# Side-chain changes in a nanobody against a Rhodobacterales DUF6314 protein

The target was a DUF6314 domain-containing protein from Rhodobacterales.

Target sequence: MLTLADFAGTWRLHRTIEDHLGPPGRFEGVASLRPEGDGLRYREDGVLRLGDGPAMAAHRDYLWHHAGDLIEVRFPDGRPFHAFRPEGCAPGTDHPCGLDLYRVTYDVTAWPAWGTEWVVTGPAKDYRMRSAYRRA

Starting nanobody, numbered sequentially: QVQLQESGGGLVQAGGSLRLSCAASGSTSLIRIMGWYRQAPGKEREQVAGISKKDHIEYADSVKGRFTISRDNDTVYLQMNSLKPEDTAVYYCAAEVLTYNGIDDDYIYWGQGTQVTVSS

Co-folded model of the target and the binder:
């Protein structure tokens, strides 16, 4: 079973977006997980392209901490987001937000390559996002 | 990038009707929700009506039964009937697109606004 420390470092990140209500998307970038407090700060930076549209700079941040055998992921302001078990290929905890539902799966079976899949549904949302991470 | 062209505002007597329209151009395939917000002097901008790509419709309680939103591709309409002086505001067309950047993963493009004035 992996620990939080196993994720530390820099990762090449490739992401695809399958949107049932819009064009497909691709993201290429870099994610870093570096020590901050008693956990890691997750930061990704890269370029998003939706359909044939222009390249757009994009970034996002999260906070990662141990919560027993789980890794808890929080927004930068400390609000809870989700948690996952860093073992095998398994669903993390769901995140409802208003009428939207964010559902995630983490796959660490091919470590040090790992990935996530988000399935997002709601009154105006219907997309799937797959992310693949490889050491930089 | 999305651009919004509004039309249909103006001055009307209480009890009258107006029809607003808003045509979107540019990266319109990214739009998930189109609709209207309004802002009266000294107040915060509030949602009036919205319609999603899945045809989910929302109205503010203050306009239910009087206003009707509809959509034809990238153009959205707001039929405003039984207008009251309280409906006086600048009405802004809004187009919400997804940014795919976590929970708050949408961005709103705004029109320039059109004045609606309801005289008593």
């Amino acid at each position: 079973m992996l620990t939080l420390a196993d994720f530390a470092g820099t990762w090449r990140l490739h992401r695809t977006i399958e949107d049932h209500l819009g064009p497909p998307g691709r993201f290429e970038g870099v994610a870093s997980l570096r020590p901050e407090g008693d956990g890691l700060r997750y930061r990704e930076d890269g370029v998003l392209r939706l359909g044939d549209g222009p390249a757009m700079a994009a970034h996002r941040d999260y906070l990662w901490h141990h919560a027993g055998d789980l890794i808890e992921v929080r927004f930068p302001d400390g609000r809870p987001f989700h948690a996952f078990r860093p073992e095998g290929c398994a669903p993390g905890t769901d995140h409802p937000c208003g009428l939207d539902l964010y559902r995630v799966t983490y796959d660490v079976t091919a470590w040090p390559a790992w990935g996530t899949e988000w399935v997002v549904t709601g009154p105006a949302k219907d997309y799937r996002m797959r992310s693949a991470y490889r050491r930089a | 990038q999305v651009q919004l062209q509004e039309s249909g505002g103006g001055l009307v007597q209480a009890g009258g009707s107006l029809r607003l329209s808003c045509a979107a151009s540019g990266s319109t395939s990214l739009i998930r929700i189109m609709g209207w917000y309004r802002q009266a002097p000294g107040k915060e901008r509030e949602q009036v009506a919205g319609i999603s790509k899945k045809d989910h419709i929302e109205y503010a309680d203050s306009v239910k039964g009087r206003f009707t939103i509809s959509r034809d591709n990238d153009t959205v309409y707001l039929q405003m009937n039984s207008l009251k002086p309280e409906d006086t505001a600048v009405y802004y067309c809004a187009a919400e697109v997804l940014t795919y950047n976590g929970i708050d993963d949408d961005y709103i493009y705004w029109g320039q606004g059109t004045q609606v004035t309801v005289s008593s």

Every structure described here was computed, as was every gain, loss or neutral effect; none was measured.

## Trial 1: L30F and R32G

In the binder's CDR1, Leu30 lay against target Pro23 and Leu50, while Arg32 formed a salt bridge with target Asp19. With L30F and R32G, the modelled interaction got weaker. Phe30 kept only Leu50, and glycine could not pair with Asp19. Either loss may have contributed, and the starting design was retained.

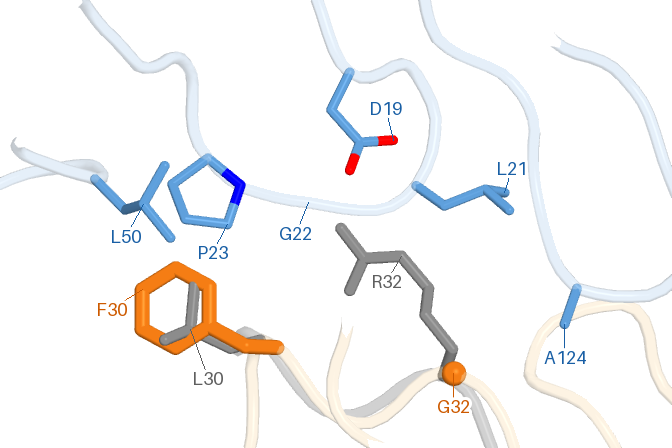
R32G and L30F near target Asp19, Pro23 and Leu50, with old side chains gray, new ones orange and target residues blue. These views use one predicted model apiece and draw its polar contacts as dashes; only those that persist from model to model count as bonds in the text.

## Trial 2: R32N, K54F, H56I and I103S

Besides Arg32, this trial replaced CDR2's Lys54 and His56, both touching target Pro123, and CDR3's Ile103, lodged among target Phe75, Phe81, His95, Cys97 and Tyr102. The variant was a far poorer predicted binder. It could not be placed reliably, although small, polar serine plausibly suited that largely aromatic pocket badly.

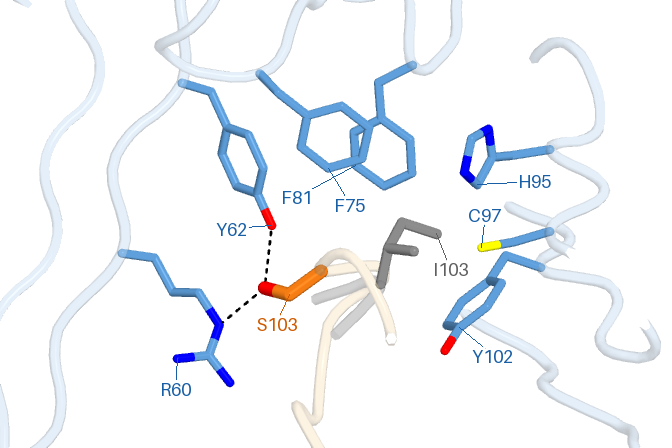
I103S among target Phe75, Phe81 and Tyr102.

## Trial 3: S29R and K54E

Binder Ser29 only grazed the target's Leu21–Pro23 loop, whereas Lys54 hydrogen-bonded to the target backbone at Gly122 and Lys125. Changing both was predicted to be severely damaging. No dependable binding geometry emerged, but glutamate cannot donate hydrogen bonds as lysine does, which may have mattered.

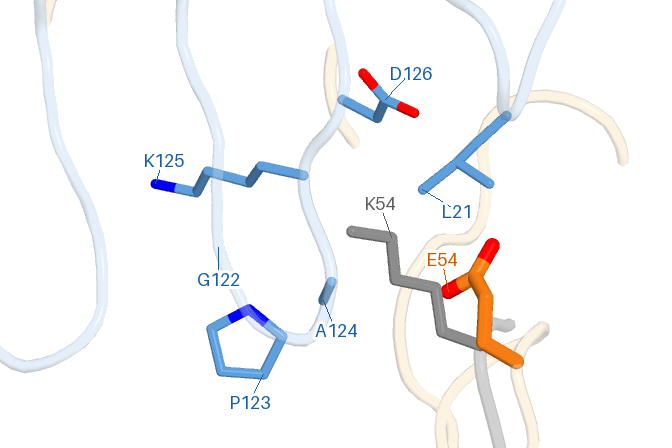
K54E overlaid on the earlier pose, beside target Gly122, Pro123 and Lys125.

## Trial 4: S52A and Y100R

Binder Ser52 hydrogen-bonded to the backbone of target Pro123. Binder Tyr100 rested on target Ile17, Leu50, Tyr127 and Met129 and hydrogen-bonded to Asp19. The variant was predicted to bind worse. Ala52 lost its hydrogen bond and Arg100 found no lasting partner, suggesting that a flexible, charged chain replaced the ring poorly on this mostly hydrophobic patch.

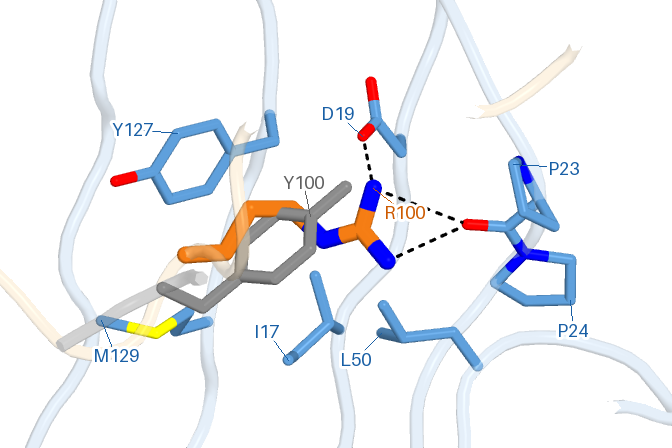
Y100R near target Ile17, Asp19 and Tyr127.

## Trial 5: R32V and L98M

These changes replaced binder Arg32, the partner of target Asp19, and Leu98, which leaned on target Lys125 and Tyr127. The modelled interaction became much weaker. Val32 lost the salt bridge, while Met98 kept leucine's neighbours, so the contacts did not clearly explain so large a drop.

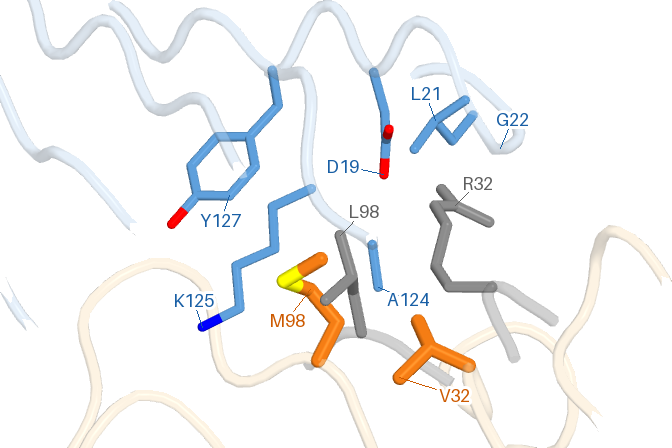
L98M and R32V near target Asp19, Lys125 and Tyr127.

## Trial 6: R32L, L98Q, Y100D and D105E

Binder Arg32, Leu98 and Tyr100, spanning target Asp19 and Tyr127, changed along with Asp105, which bonded to target Tyr102, Lys125 and Tyr127. Binding was predicted to be far worse. The complex was too uncertain to interpret, though Asp100 could have been repelled by target Asp19.

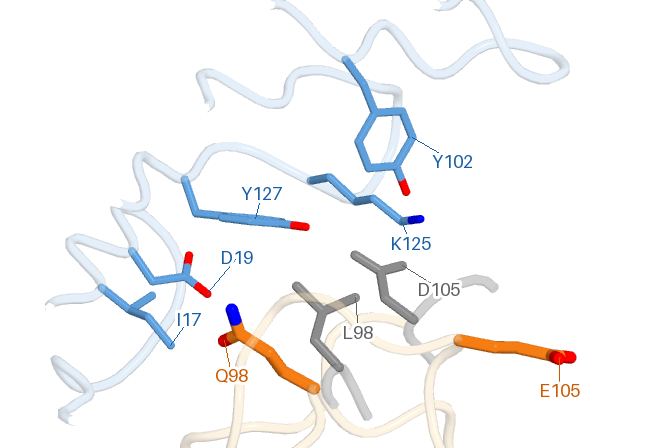
D105E and L98Q overlaid on the earlier pose, near target Tyr102, Lys125 and Tyr127.

## Trial 7: N101S and I103F

Binder Asn101 hydrogen-bonded to the backbone of target His59, and Ile103 occupied the aromatic pocket. Their replacement was predicted to be tolerated, with no clear gain, and was not kept. Ser101 lost its bond, but Phe103 reached target Trp118 and made a backbone hydrogen bond with target Tyr102, perhaps compensating.

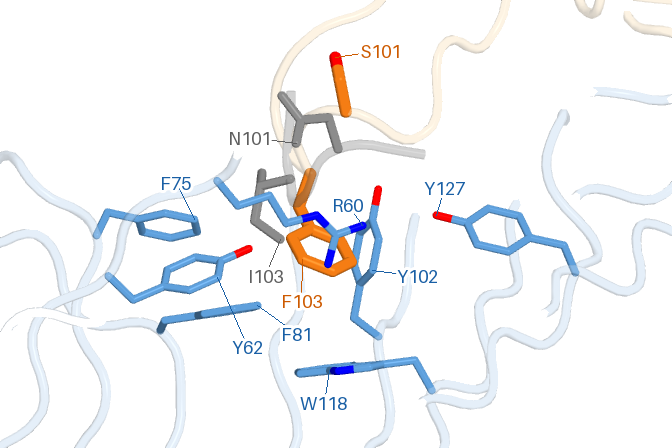
I103F and N101S near target Arg60, Tyr102 and Trp118.

## Trial 8: L30F and I103P

Binder Leu30, on target Pro23 and Leu50, was changed together with the pocket residue Ile103. The modelled interaction got stronger, making this the best design so far. Both new residues kept their predecessors' partners. Binder Asp106 gained a salt bridge with target Lys125, while Arg32 lost a hydrogen bond to target Leu21. Proline may have stiffened CDR3, or phenylalanine may have covered more hydrophobic surface.

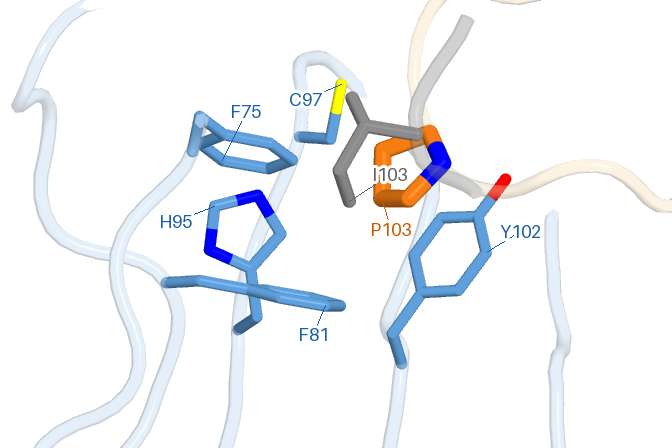
I103P among target Phe75, Phe81, His95, Cys97 and Tyr102.

## Trial 9: F30L, H56Y, N101F and P103I

This trial reversed both adopted changes and replaced binder His56, on target Pro123, and Asn101, bonded to target His59. The result was a poorer predicted binder. Tyr56 stayed on Pro123, while Phe101 traded the hydrogen bond for contact with target Phe27 and Ala58. The reversions, which dropped target Pro23 and Phe81, might alone have explained the decline.

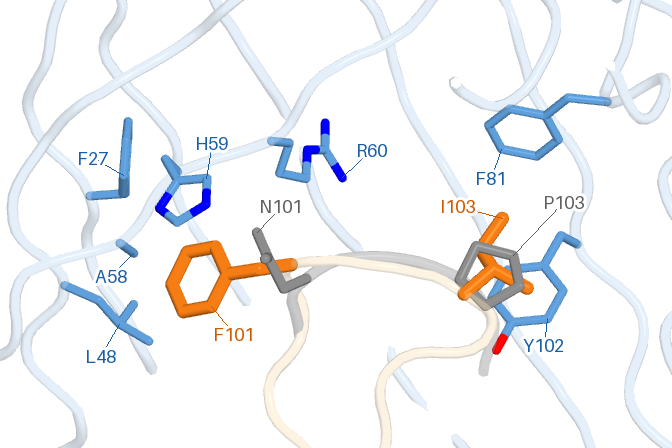
P103I and N101F near target Phe27, His59 and Phe81.

## Trial 10: R32F and Y100N

Binder Arg32 and Tyr100 both engaged target Asp19. Exchanging them for phenylalanine and asparagine was predicted to be highly damaging. No trustworthy arrangement resulted; asparagine was probably too small and polar to cover tyrosine's patch.

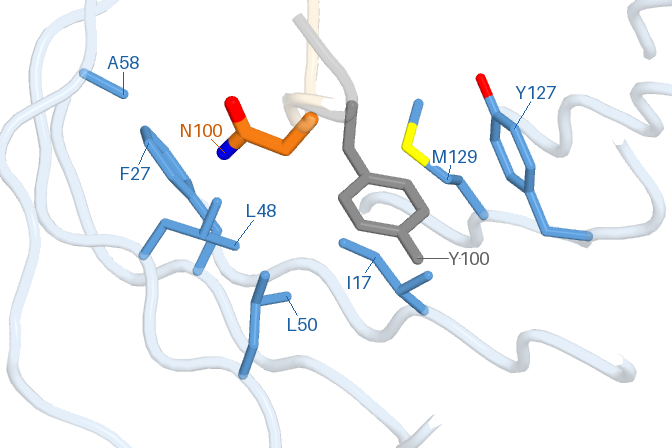
Y100N overlaid on the earlier pose, near target Ile17, Leu50 and Tyr127.

## Trial 11: S29W, S52F, H56F and G102D

Binder Ser52 and His56 held target Pro123, while Ser29 and Gly102 merely brushed the target near Pro23 and Tyr62, respectively. With all four enlarged, the modelled interaction got far weaker. The binder shifted, with Trp29 reaching target Pro54 and Met56, and Asp102 bonding to target Tyr62. Added bulk may have displaced it, since earlier contacts with target Leu21 and Pro23 disappeared.

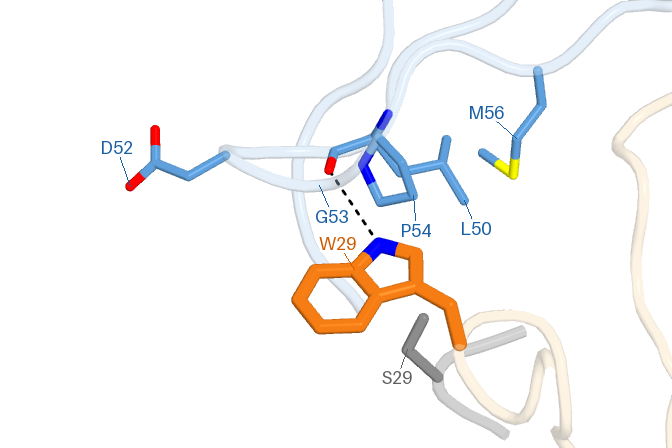
S29W near target Pro54 and Met56, with the old binder overlaid on the new pose.

## Trial 12: L98Y and P103L

Binder Leu98 sat against target Lys125 and Tyr127, and Pro103 filled the aromatic pocket. With tyrosine and leucine there, the design was predicted to bind much worse. Its placement was unresolved, leaving crowding at position 98 and a looser CDR3 as conjectures.

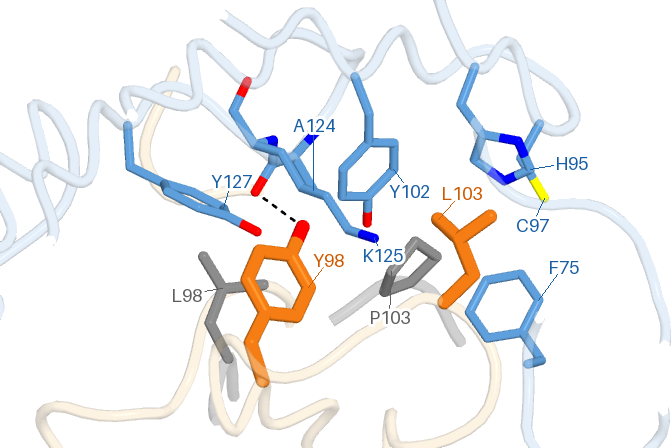
P103L and L98Y near target Phe75, Lys125 and Tyr127.

## Trial 13: R32L, L98F, D104A and D106L

Binder Arg32, Asp104 and Asp106 formed salt bridges with target Asp19, Arg79 and Lys125, respectively, and Leu98 touched target Tyr127. Replacing all four gave a far poorer predicted binder. Without a reliable model of the complex, lost charge pairing and a poorly fitting ring both remained possible causes.

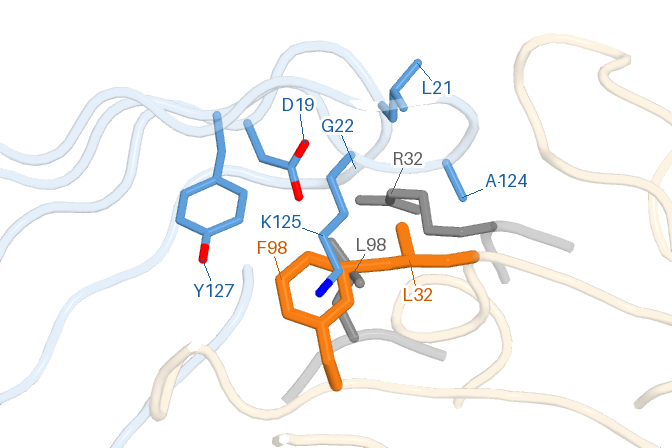
R32L and L98F near target Asp19, Lys125 and Tyr127.

## Trial 14: S52T, H56Y, D105S and Y107I

Binder Ser52 and His56 contacted target Pro123, while neither Asp105 nor Tyr107 had a stable target partner at this stage. The changes were predicted to be advantageous, and all entered the best design so far. Thr52 kept the backbone hydrogen bond and added packing against Pro123, which Tyr56 also touched. Since Ser105 and Ile107 remained unengaged, a snugger CDR2 seemed the likelier explanation.

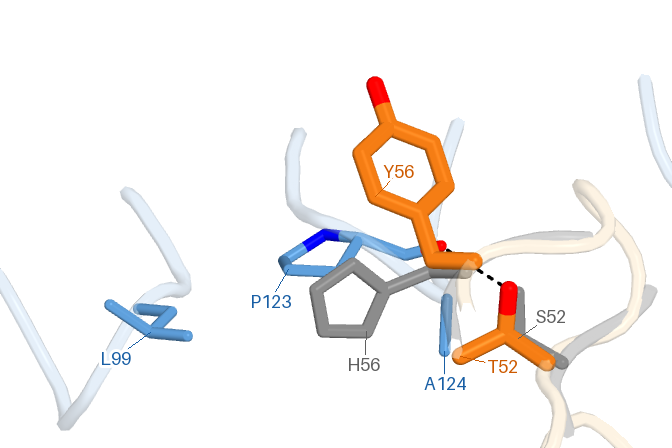
S52T and H56Y beside target Pro123 and Ala124.

## Trial 15: L98G and P103G

Glycine replaced binder Leu98, on target Lys125 and Tyr127, and Pro103, in the aromatic pocket. The modelled interaction weakened sharply. Both positions lost nearly all contact, and binder Asn101 lost its bond to target His59, consistent with an underpacked, more flexible loop.

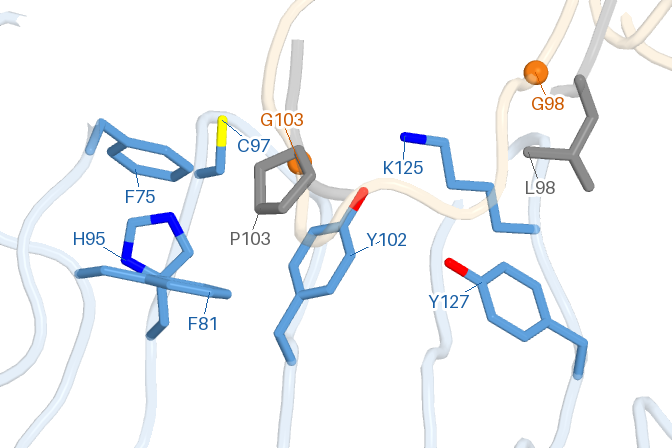
P103G and L98G near target Phe81, Tyr102 and Tyr127.

## Trial 16: Y56L, L98S, Y100L and D104E

Binder Tyr56 touched target Pro123, Leu98 and Tyr100 shared target Tyr127, and Asp104 paired with target Arg79. This variant was predicted to bind far worse. Glu104 preserved the salt bridge, but the binder shifted, Ser98 left its partners and Leu100 lost target Asp19 and Leu50. The smaller side chains probably anchored CDR3 less well.

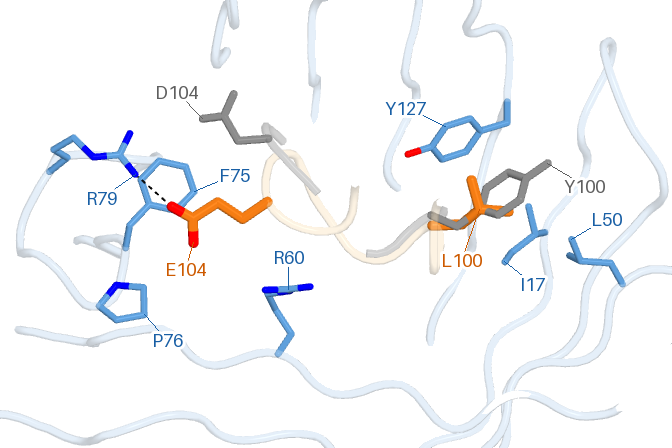
Y100L and D104E near target Ile17, Arg79 and Tyr127.

## Trial 17: R32G and D104N

Binder Arg32 and Asp104 formed salt bridges with target Asp19 and Arg79, respectively. Neutralising both gave a better predicted binder, which became the best design so far. Gly32 and Asn104 hardly met the target, so the contacts did not explain the gain. The bridges may have scarcely repaid the cost of shedding water, and the contrast with trial 1 suggested that R32G depended on its context.

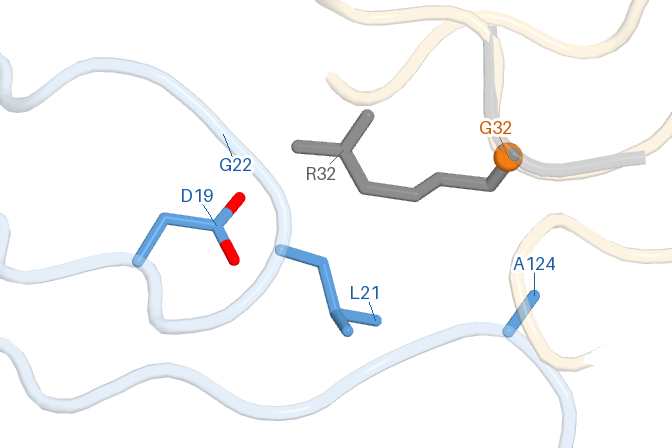
R32G near target Asp19, Leu21 and Ala124.

## Trial 18: L98W and Y100F

Binder Leu98 lay on target Lys125 and Tyr127, and Tyr100 hydrogen-bonded to target Asp19. The two changes were predicted to be strongly damaging. Phe100 retained the ring's packing without the hydrogen bond, while Trp98 left Tyr127 for target Ala124. The missing hydroxyl, the oversized tryptophan or both could have been responsible.

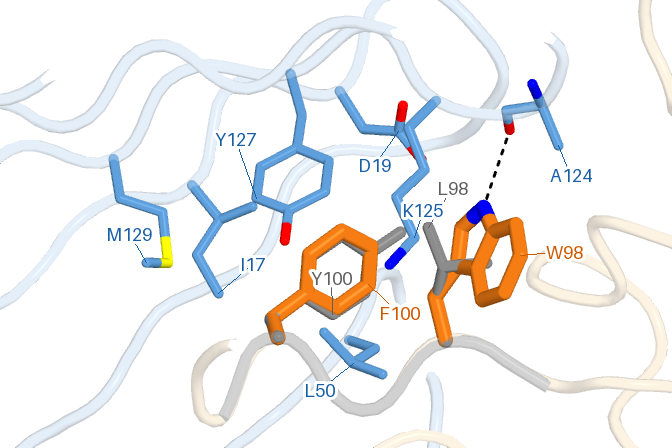
Y100F and L98W near target Asp19, Ala124 and Tyr127.

## The final design and what the target favored

The overall best design came from trial 17 and carried L30F, R32G, S52T, H56Y, I103P, D104N, D105S and Y107I. It was predicted to bind far better than the starting nanobody, with a confidently modelled interface.

Final sequence: QVQLQESGGGLVQAGGSLRLSCAASGSTSFIGIMGWYRQAPGKEREQVAGITKKDYIEYADSVKGRFTISRDNDTVYLQMNSLKPEDTAVYYCAAEVLTYNGPNSDIIYWGQGTQVTVSS

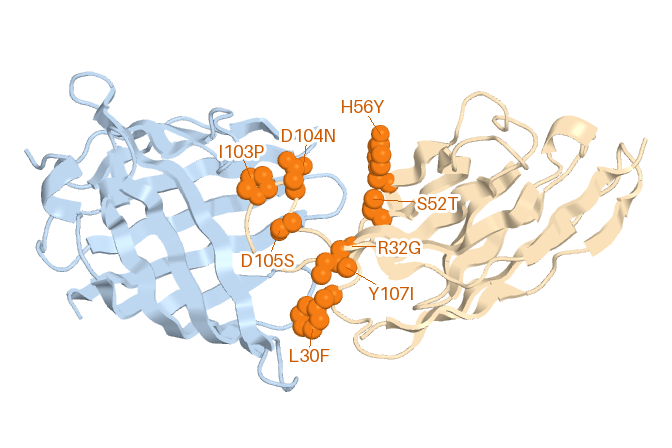
The final complex, with the target pale blue, the binder pale orange and changed side chains as orange spheres.

Because changes always came in groups, individual preferences remained inferences. In CDR3, the predictions favored leucine at 98 against target Lys125 and Tyr127, and tyrosine at 100, offering a ring to the hydrophobic patch and a hydroxyl to target Asp19. Position 103 suited a nonpolar residue in the aromatic pocket, preferably proline. Binder Asn101 and Asp106 supplied polar links to target His59 and Lys125, although the former appeared replaceable.

Elsewhere, the predictions favored Phe30 over target Pro23 and Leu50, a small hydroxyl-bearing residue at 52 and a ring at 56 beside target Pro123, and lysines at 53 and 54 bonding to the target backbone. They argued against replacing Leu98, Tyr100 or Lys54, shrinking position 103 to serine or glycine, or adding several bulky residues at once. Salt bridges from binder positions 32 and 104 were dispensable in the final setting, where close packing and hydrogen bonds appeared to matter more.